# Editing an antibody Fv against Spt4

The target is Spt4, a transcription elongation factor from the archaeal family Thermococcaceae. The site is made mostly of loops, where acidic and basic side chains flank a small nonpolar patch of proline, valine and cysteine.

Target sequence: MAKERACRHCHYITTEDRCPVCGSRDLSDDWFDLVIVLDVESRIAKKLRESIPEAAKVPGKYAIRVR

The binder is an antibody Fv, made of heavy chain (HC) and light chain (LC) variable domains.

Starting design: VH: QVQLVQSGAEVKKPGASVKVSCKGSGYTFTSYFMHWVRQAPGQRLEWIGEIHPKYGIARYNQKFKGRVTLTVDISASTAYMELSSLRSEDTAVYYCARERRGSSGLDIWGQGTLVTVSS VL: DVVMTQSPLSLPVTPGEPASISCRSSQSLVDRDGDLQLNWYLQKPGQSPQLLIYGASNRASGVPDRFSGSGSGTDFTLKISRVEAEDVGVYYCMQGLHKPVTFGQGTKVEIK

Predicted structure:
């Protein structure tokens, strides 16, 4: 079915043609280390933003590493 | 048939706000980015911003940052653009336009809403 | 912002003759998948813009085959093989790769 790709900019995982969070078309199918963010103010969301400032601004699935 | 129908013309004074609506029909509203574009008299088309209806996430042309808000009402299949602190330079026809799947082309446009700002 | 420059800005034509419109971008419009994010629109008098060409060379639904697009990187061309009276209006190119989305100045095509 539709392949899950991660945005190289914000690491959001999507099956859309471009990232619905940041609008980038720069999506990769070479990603790993899934994190599910339910609360954007959670400890995991804040920690993710330390290395990926654009990440975890909305709930969703995020990849820690995207190549 | 796929169409976007916009609210009617508005006449506003400087400093006021305007909210333009755009109702989509004939397609799955939540599957397509919606764009807002304006055209001042004799000027080129100018991009205001975009919103994804499913996620409610908007992005704005920095030129309008702080004055424009894009929203959607999914249950009504309607997008809204609100522009505040109006000036005479904001006099333009305002369009909503749907982004096609797979590319950046805007394949369906509303009929346009004339907003006139005069003292 | 990416600057889109069209030429000519005014293009008087005789019906039945070819027409050609140029669009140049200040930055490459090739995305990471190798696709060109350049689009062409026609705004007929008193109407909303309508999509003619997407991805530099693909005709939108319902667009006659007398319209064709080409280009690469930063230089793009819209051609009308035989202009008809219904083709009058203002033609715009638009880049959709870089934010903000930007349009060319427009090329007004009219019958001379």

All structures and binding outcomes described here come from computation, and none has been measured. Binder residues carry HC or LC, and the rest belong to the target. Numbering runs sequentially along each chain, without an antibody numbering scheme.

In the starting model, HC Glu50 and HC Glu99 form salt bridges with target Arg18, and HC Glu99 also reaches Arg25. The rings of HC Phe33, HC His52 and HC Tyr55 gather around target Pro20. HC Arg101 pairs with target Glu16, and LC Arg32 with target Asp26. Each round edits the best design so far, called the incumbent, and is compared with it.

## Round 1: LC p.Asp33Tyr

With LC p.Asp33Tyr in CDR-L1, predicted binding is far weaker. The aspartate has no stable contact with the target, and the variant cannot be placed reliably, so contacts do not explain the loss. The starting design remains the incumbent.

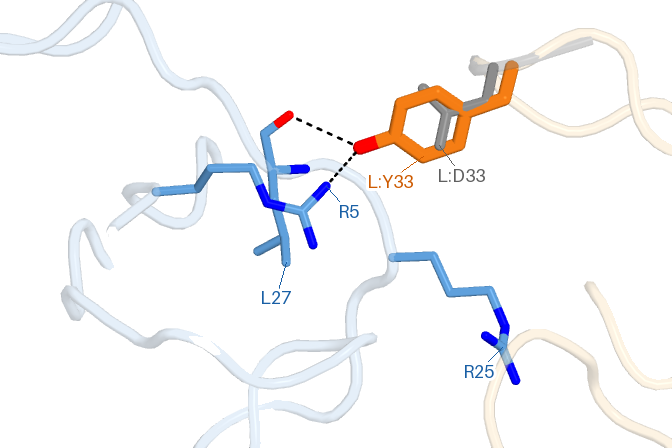
LC p.Asp33Tyr, with the old side chain in gray, the new one in orange, and target Arg5, Arg25 and Leu27 in blue. Here and below, any dashes link polar atoms that lie close in one sampled model; a bond that most other predictions lack is treated as absent in the text.

## Round 2: LC p.His98Tyr

LC p.His98Tyr, in CDR-L3, ranks about the same as the incumbent. Neither ring engages the target consistently, which probably leaves little to gain or lose. The edit is dropped.

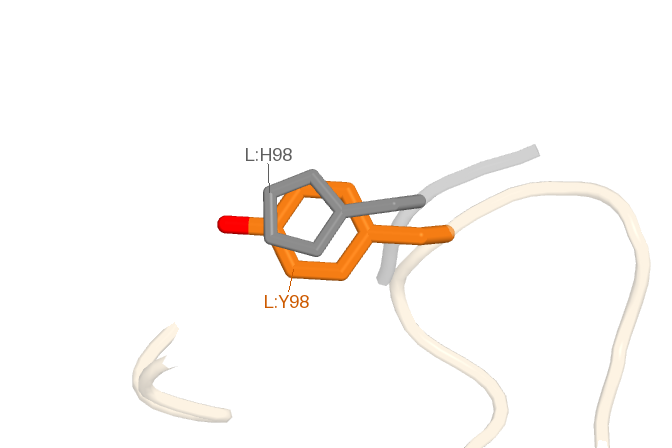
LC p.His98Tyr, with no target residue near enough to show.

## Round 3: HC p.Gly102Pro and LC p.Arg32Met

Combining HC p.Gly102Pro with LC p.Arg32Met leaves predicted affinity about level. In CDR-H3, the glycine's backbone hydrogen bond to target Asp17 disappears with proline, which has no amide hydrogen. The methionine still rests against target Asp26 but cannot form the arginine's salt bridge.

Meanwhile, HC Ser103 gains a backbone hydrogen bond to Asp17, and LC Gln37 settles against target Arg25. These gains may offset the losses. Neither edit is kept.

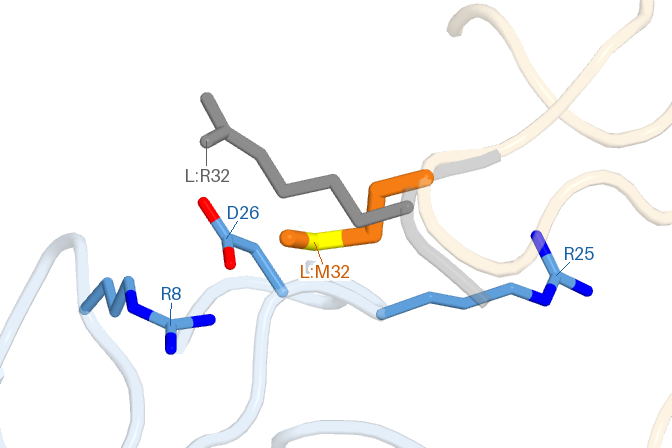
LC p.Arg32Met beside target Arg8, Arg25 and Asp26.

## Round 4: LC p.Arg32Lys

Predicted binding is essentially unchanged by LC p.Arg32Lys. Lysine keeps the positive charge and reproduces both the packing and the salt bridge with target Asp26, so the two residues appear interchangeable in this design. The incumbent retains arginine.

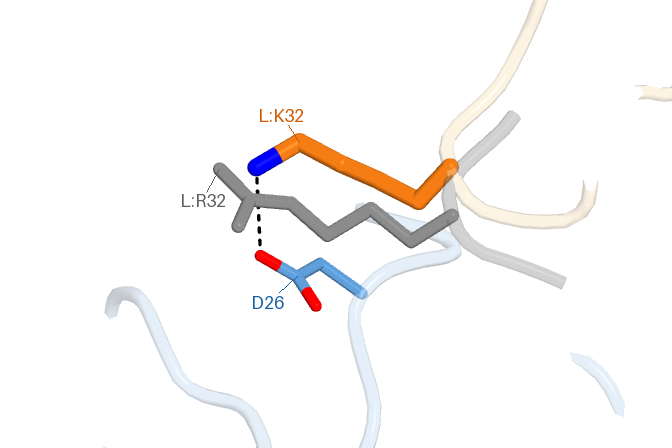
LC p.Arg32Lys with target Asp26.

## Round 5: HC p.Tyr55Arg

The CDR-H2 edit HC p.Tyr55Arg ranks worse. Tyrosine lies against target Pro20, whereas arginine only grazes Tyr12, Pro20 and Pro59. A flexible, charged chain seems a poor substitute for a ring on this largely nonpolar surface. Elsewhere, target Glu16 gains a hydrogen bond from HC His52 and loses its salt bridge with HC Arg101. The edit is discarded.

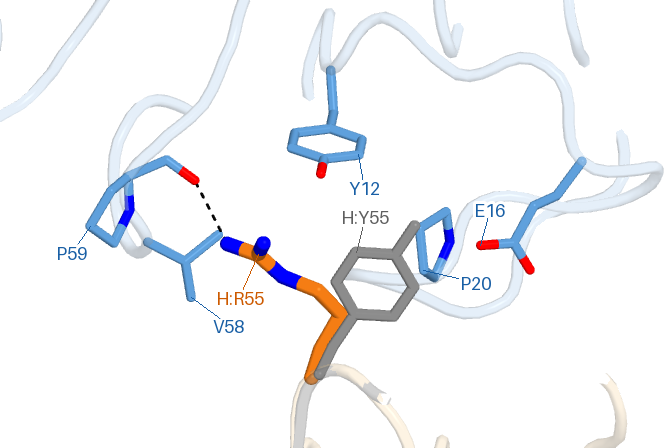
HC p.Tyr55Arg among target Tyr12, Glu16, Pro20, Val58 and Pro59.

## Round 6: HC p.Tyr55His

With HC p.Tyr55His, predicted affinity is higher. In place of tyrosine's contact with target Pro20, histidine makes a hydrogen bond to Tyr12 and sits against Val58. Its compact ring offers both a flat face for packing and nitrogens for hydrogen bonding.

Target Glu16 again trades the HC Arg101 salt bridge for a hydrogen bond with HC His52. Because that trade also accompanies the loss in round 5, the new histidine's own contacts are the likelier source of the gain. This variant becomes the incumbent.

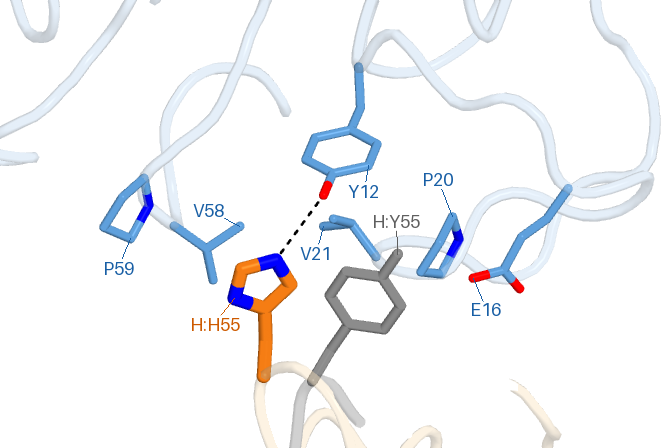
HC p.Tyr55His among target Tyr12, Glu16, Pro20, Val21, Val58 and Pro59.

## Round 7: HC p.His52Phe

HC p.His52Phe, also in CDR-H2, gives weaker predicted binding. Histidine touches target Pro20 and hydrogen bonds to Glu16. Phenylalanine touches both but has no polar atom to offer the carboxylate, which plausibly accounts for the decline. HC His55 also shifts from target Val58 to Pro20, and the return of the salt bridge between HC Arg101 and Glu16 is not enough to compensate. HC His52 stays.

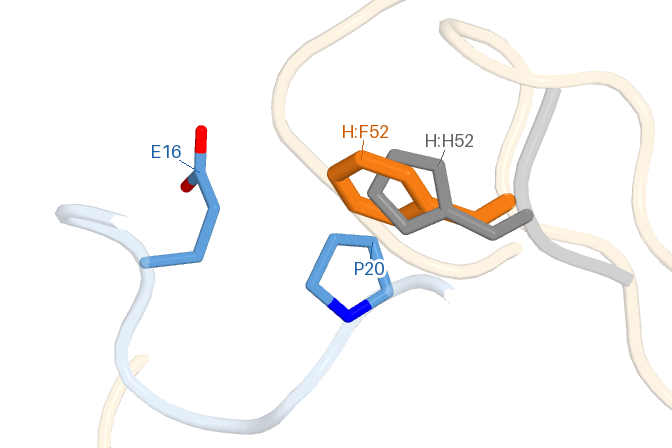
HC p.His52Phe next to target Glu16 and Pro20.

## Round 8: HC p.Arg101Tyr and HC p.Gly102Tyr

The CDR-H3 pair HC p.Arg101Tyr and HC p.Gly102Tyr ranks worse. The arginine's contact with target Glu16 is lost, and both tyrosines lean on Asp17, while the backbone hydrogen bond from HC position 102 survives. Removing a positive charge and adding bulky rings may suit this acidic stretch poorly, although the two effects cannot be separated. Both edits are dropped.

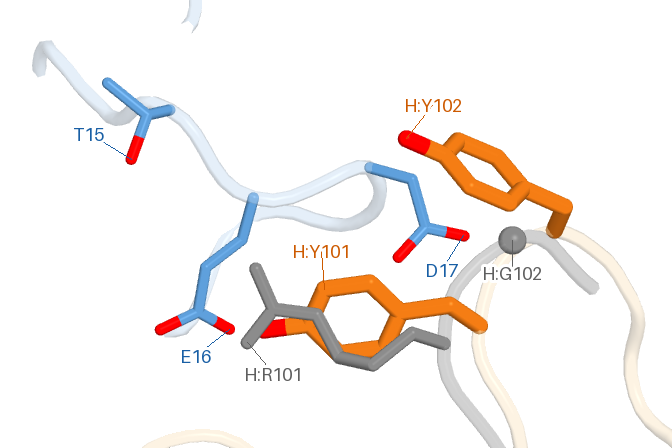
HC p.Arg101Tyr and HC p.Gly102Tyr with target Thr15, Glu16 and Asp17.

## Round 9: LC p.Arg32Thr

LC p.Arg32Thr makes little difference to predicted affinity. In the present incumbent, the arginine pairs with target Asp26 but also lies near the positive charge of target Arg8. Threonine stays against Asp26 while giving up both the attraction and the repulsion, which may roughly cancel. HC Arg101 also regains its salt bridge with target Glu16, and LC Gln37 meets Arg25. The incumbent stands.

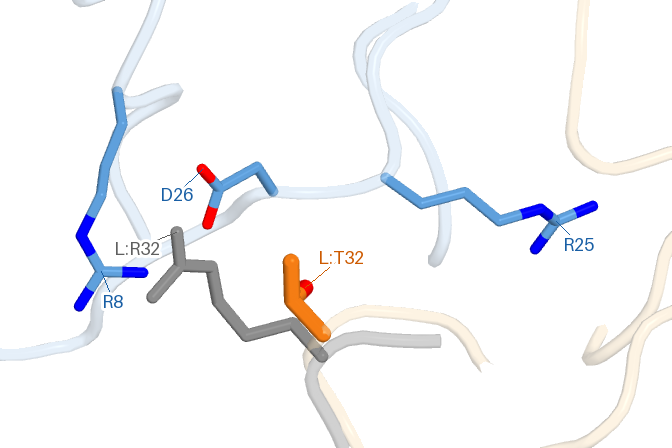
LC p.Arg32Thr near target Arg8, Arg25 and Asp26.

## Round 10: LC p.Arg32Lys

Tried again, now alongside HC His55, LC p.Arg32Lys gives stronger predicted binding. Lysine preserves the packing and salt bridge with target Asp26 without the close approach to Arg8. That approach is absent from the starting design, which may explain why the same edit is neutral in round 4. An edit's value can depend on the design that receives it. The lysine is carried forward.

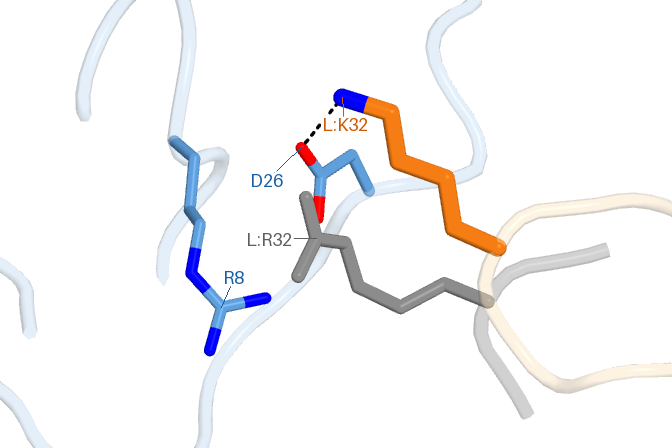
LC p.Arg32Lys with target Arg8 and Asp26.

## Round 11: HC p.Glu50Pro and HC p.Ser104Gln

Together, HC p.Glu50Pro and HC p.Ser104Gln rank far worse. In the incumbent, the CDR-H2 glutamate forms a salt bridge with target Arg18, while the CDR-H3 serine only brushes Arg25. The variant yields no dependable model of the complex. Proline is the likelier culprit, since it removes the charge and constrains the backbone, but neither edit is tested alone. Neither is kept.

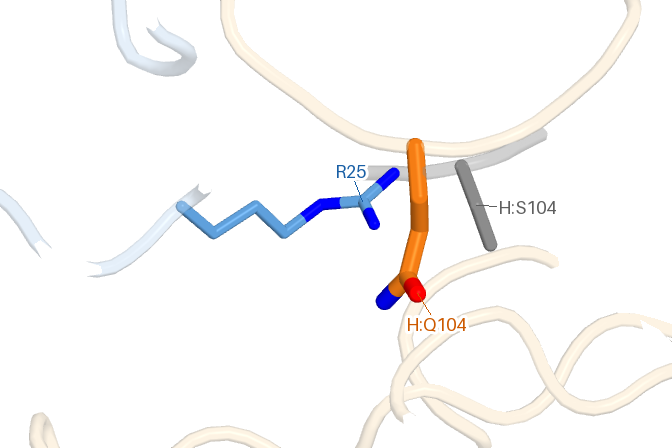
HC p.Ser104Gln beside target Arg25.

## Round 12: HC p.Ile57Val and HC p.Arg101Lys

With HC p.Ile57Val and HC p.Arg101Lys, predicted affinity is higher. Valine, one carbon smaller than isoleucine, maintains the CDR-H2 contact with target Val21. In CDR-H3, the arginine only skims target Thr15, Glu16 and Asp17, whereas lysine forms a salt bridge with Glu16. The restored charge pair is a plausible explanation, though the valine may contribute too. Both edits enter the incumbent.

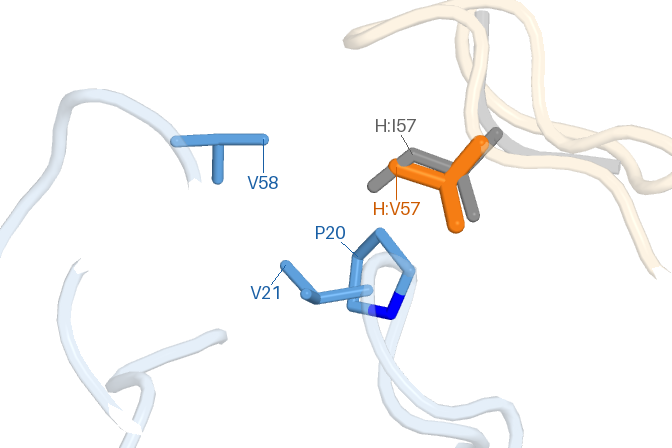
HC p.Ile57Val with target Pro20, Val21 and Val58.

## Round 13: HC p.His55Asp and HC p.Arg59Thr

HC p.His55Asp with HC p.Arg59Thr makes predicted binding far weaker. The histidine engages target Tyr12 and Val58, and the arginine hydrogen bonds to the backbone of Val21 and Cys22, despite lying near Arg18. The variant's placement is too uncertain to read new contacts. Aspartate lacks a ring and threonine lacks arginine's reach, so either could undermine CDR-H2. The incumbent is unchanged.

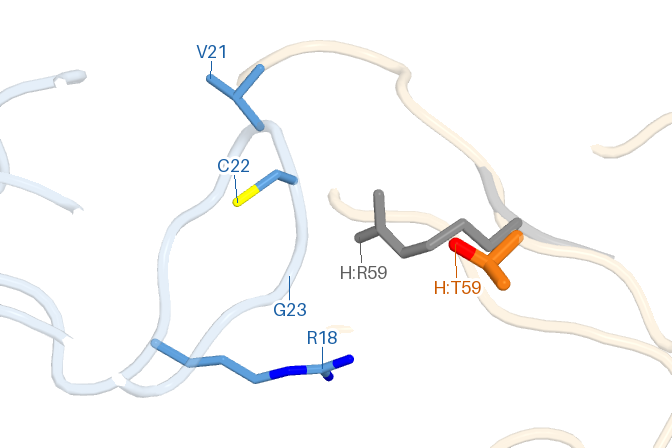
HC p.Arg59Thr, overlaid on the earlier design's pose, with target Arg18, Val21, Cys22 and Gly23.

## Round 14: HC p.Phe33Lys

The CDR-H1 edit HC p.Phe33Lys ranks far worse. Phenylalanine lies against target Arg18, and no reliable binding arrangement emerges for the variant. Lysine would remove that flat surface and could bring a positive charge beside the arginine, a likely double penalty. The phenylalanine is retained.

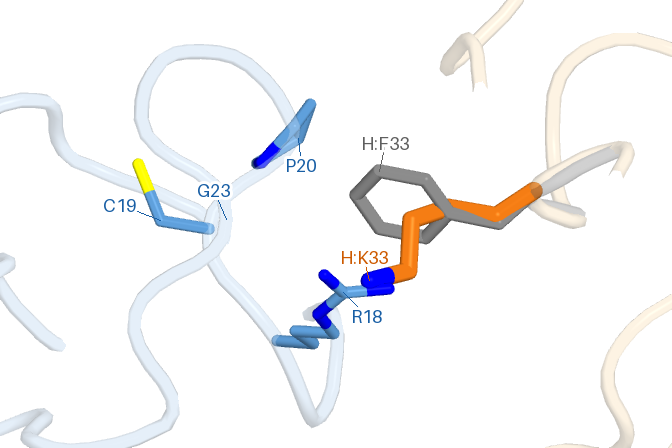
HC p.Phe33Lys, superimposed on the earlier design's pose, with target Arg18, Cys19, Pro20 and Gly23.

## Round 15: HC p.His35Phe and LC p.Lys99Tyr

After HC p.His35Phe and LC p.Lys99Tyr, predicted affinity is lower. Either ring at HC position 35 makes only glancing contact with target Arg18. In CDR-L3, tyrosine replaces a positive charge near Arg18 with a hydrogen bond to it, which looks favorable in isolation.

However, HC Val57 loses target Val21, while HC Phe33 gains packing with Pro20 and HC His52 with Glu16. These mixed changes do not clearly explain the decline or assign it to one edit. Both edits are set aside.

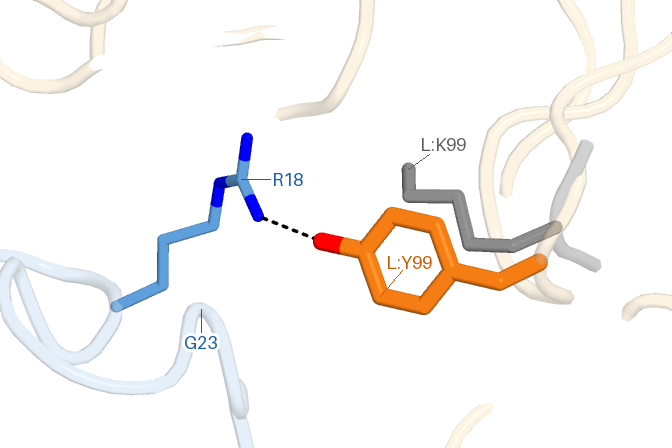
LC p.Lys99Tyr near target Arg18 and Gly23.

## Round 16: LC p.Asp33Tyr

Applied to the current incumbent, LC p.Asp33Tyr ranks about the same. The aspartate still has no lasting target contact, and tyrosine adds a hydrogen bond to the backbone of target Arg25 without a clear benefit. The contacts do not reveal why an edit so costly in round 1 is tolerated here. It is not adopted.

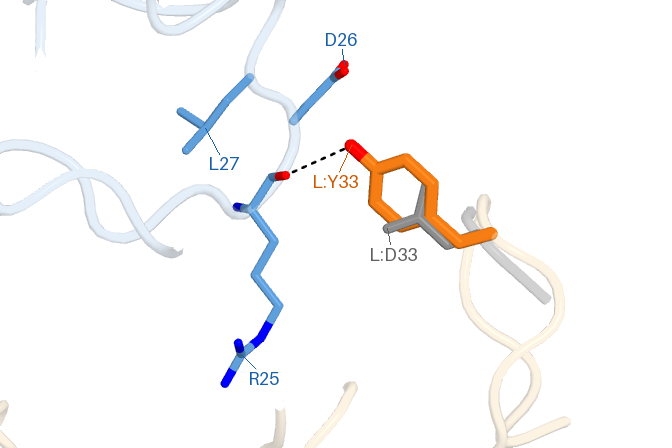
LC p.Asp33Tyr with target Arg25, Asp26 and Leu27.

## Round 17: HC p.Thr30Ile

HC p.Thr30Ile, in CDR-H1, leaves predicted binding much as it is. Threonine just reaches target Glu16, and isoleucine makes no consistent contact, suggesting a position at the rim of the interface. The threonine stays.

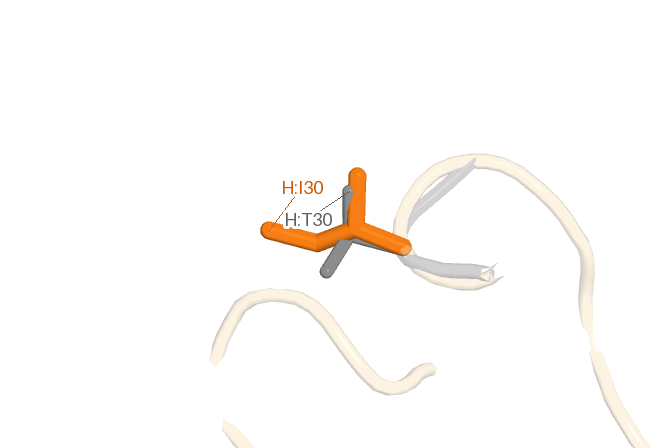
HC p.Thr30Ile, with no target residue close enough to appear.

## The final design

The best design is the incumbent from round 12, which carries HC p.Tyr55His, HC p.Ile57Val, HC p.Arg101Lys and LC p.Arg32Lys. It ranks far better than the start, and its interface is predicted with confidence.

Final design: VH: QVQLVQSGAEVKKPGASVKVSCKGSGYTFTSYFMHWVRQAPGQRLEWIGEIHPKHGVARYNQKFKGRVTLTVDISASTAYMELSSLRSEDTAVYYCARERKGSSGLDIWGQGTLVTVSS VL: DVVMTQSPLSLPVTPGEPASISCRSSQSLVDKDGDLQLNWYLQKPGQSPQLLIYGASNRASGVPDRFSGSGSGTDFTLKISRVEAEDVGVYYCMQGLHKPVTFGQGTKVEIK

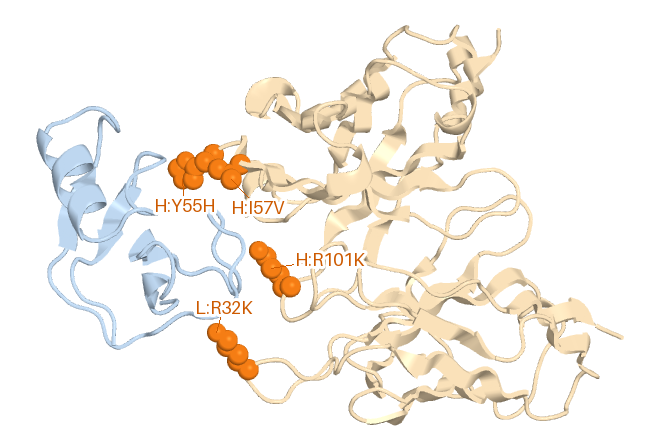
The whole final complex, with the target in pale blue, the binder in pale orange, and side chains that differ from the start as orange spheres.

## What this target wants from a binder

Around target Arg18, the predictions favor an aromatic ring at HC position 33 and glutamate at HC position 50. HC Glu99, which is never edited, also pairs with Arg18 and Arg25. At the acidic residues they favor lysine, with LC Lys32 facing target Asp26 and HC Lys101 facing Glu16, although the latter is tested only together with HC Val57.

In CDR-H2, they favor rings that can also hydrogen bond: HC His52 for target Glu16 and Pro20, and HC His55 for Tyr12 and Val58. A small nonpolar side chain at HC position 57 covers target Val21, and the long HC Arg59 reaches the neighboring target backbone. The backbone at HC Gly102 and HC Ser103 holds target Asp17 and Arg25.

The predictions argue against lysine at HC position 33, phenylalanine at HC position 52 and arginine at HC position 55. With less certainty, because the edits come in pairs, they discourage replacing HC Glu50 or HC Arg59, placing aspartate at HC position 55, filling HC positions 101 and 102 with tyrosines, or combining HC Phe35 with LC Tyr99. The edits at the periphery bring no predicted gain, whereas modest changes to side chains already at the interface account for all of the improvement.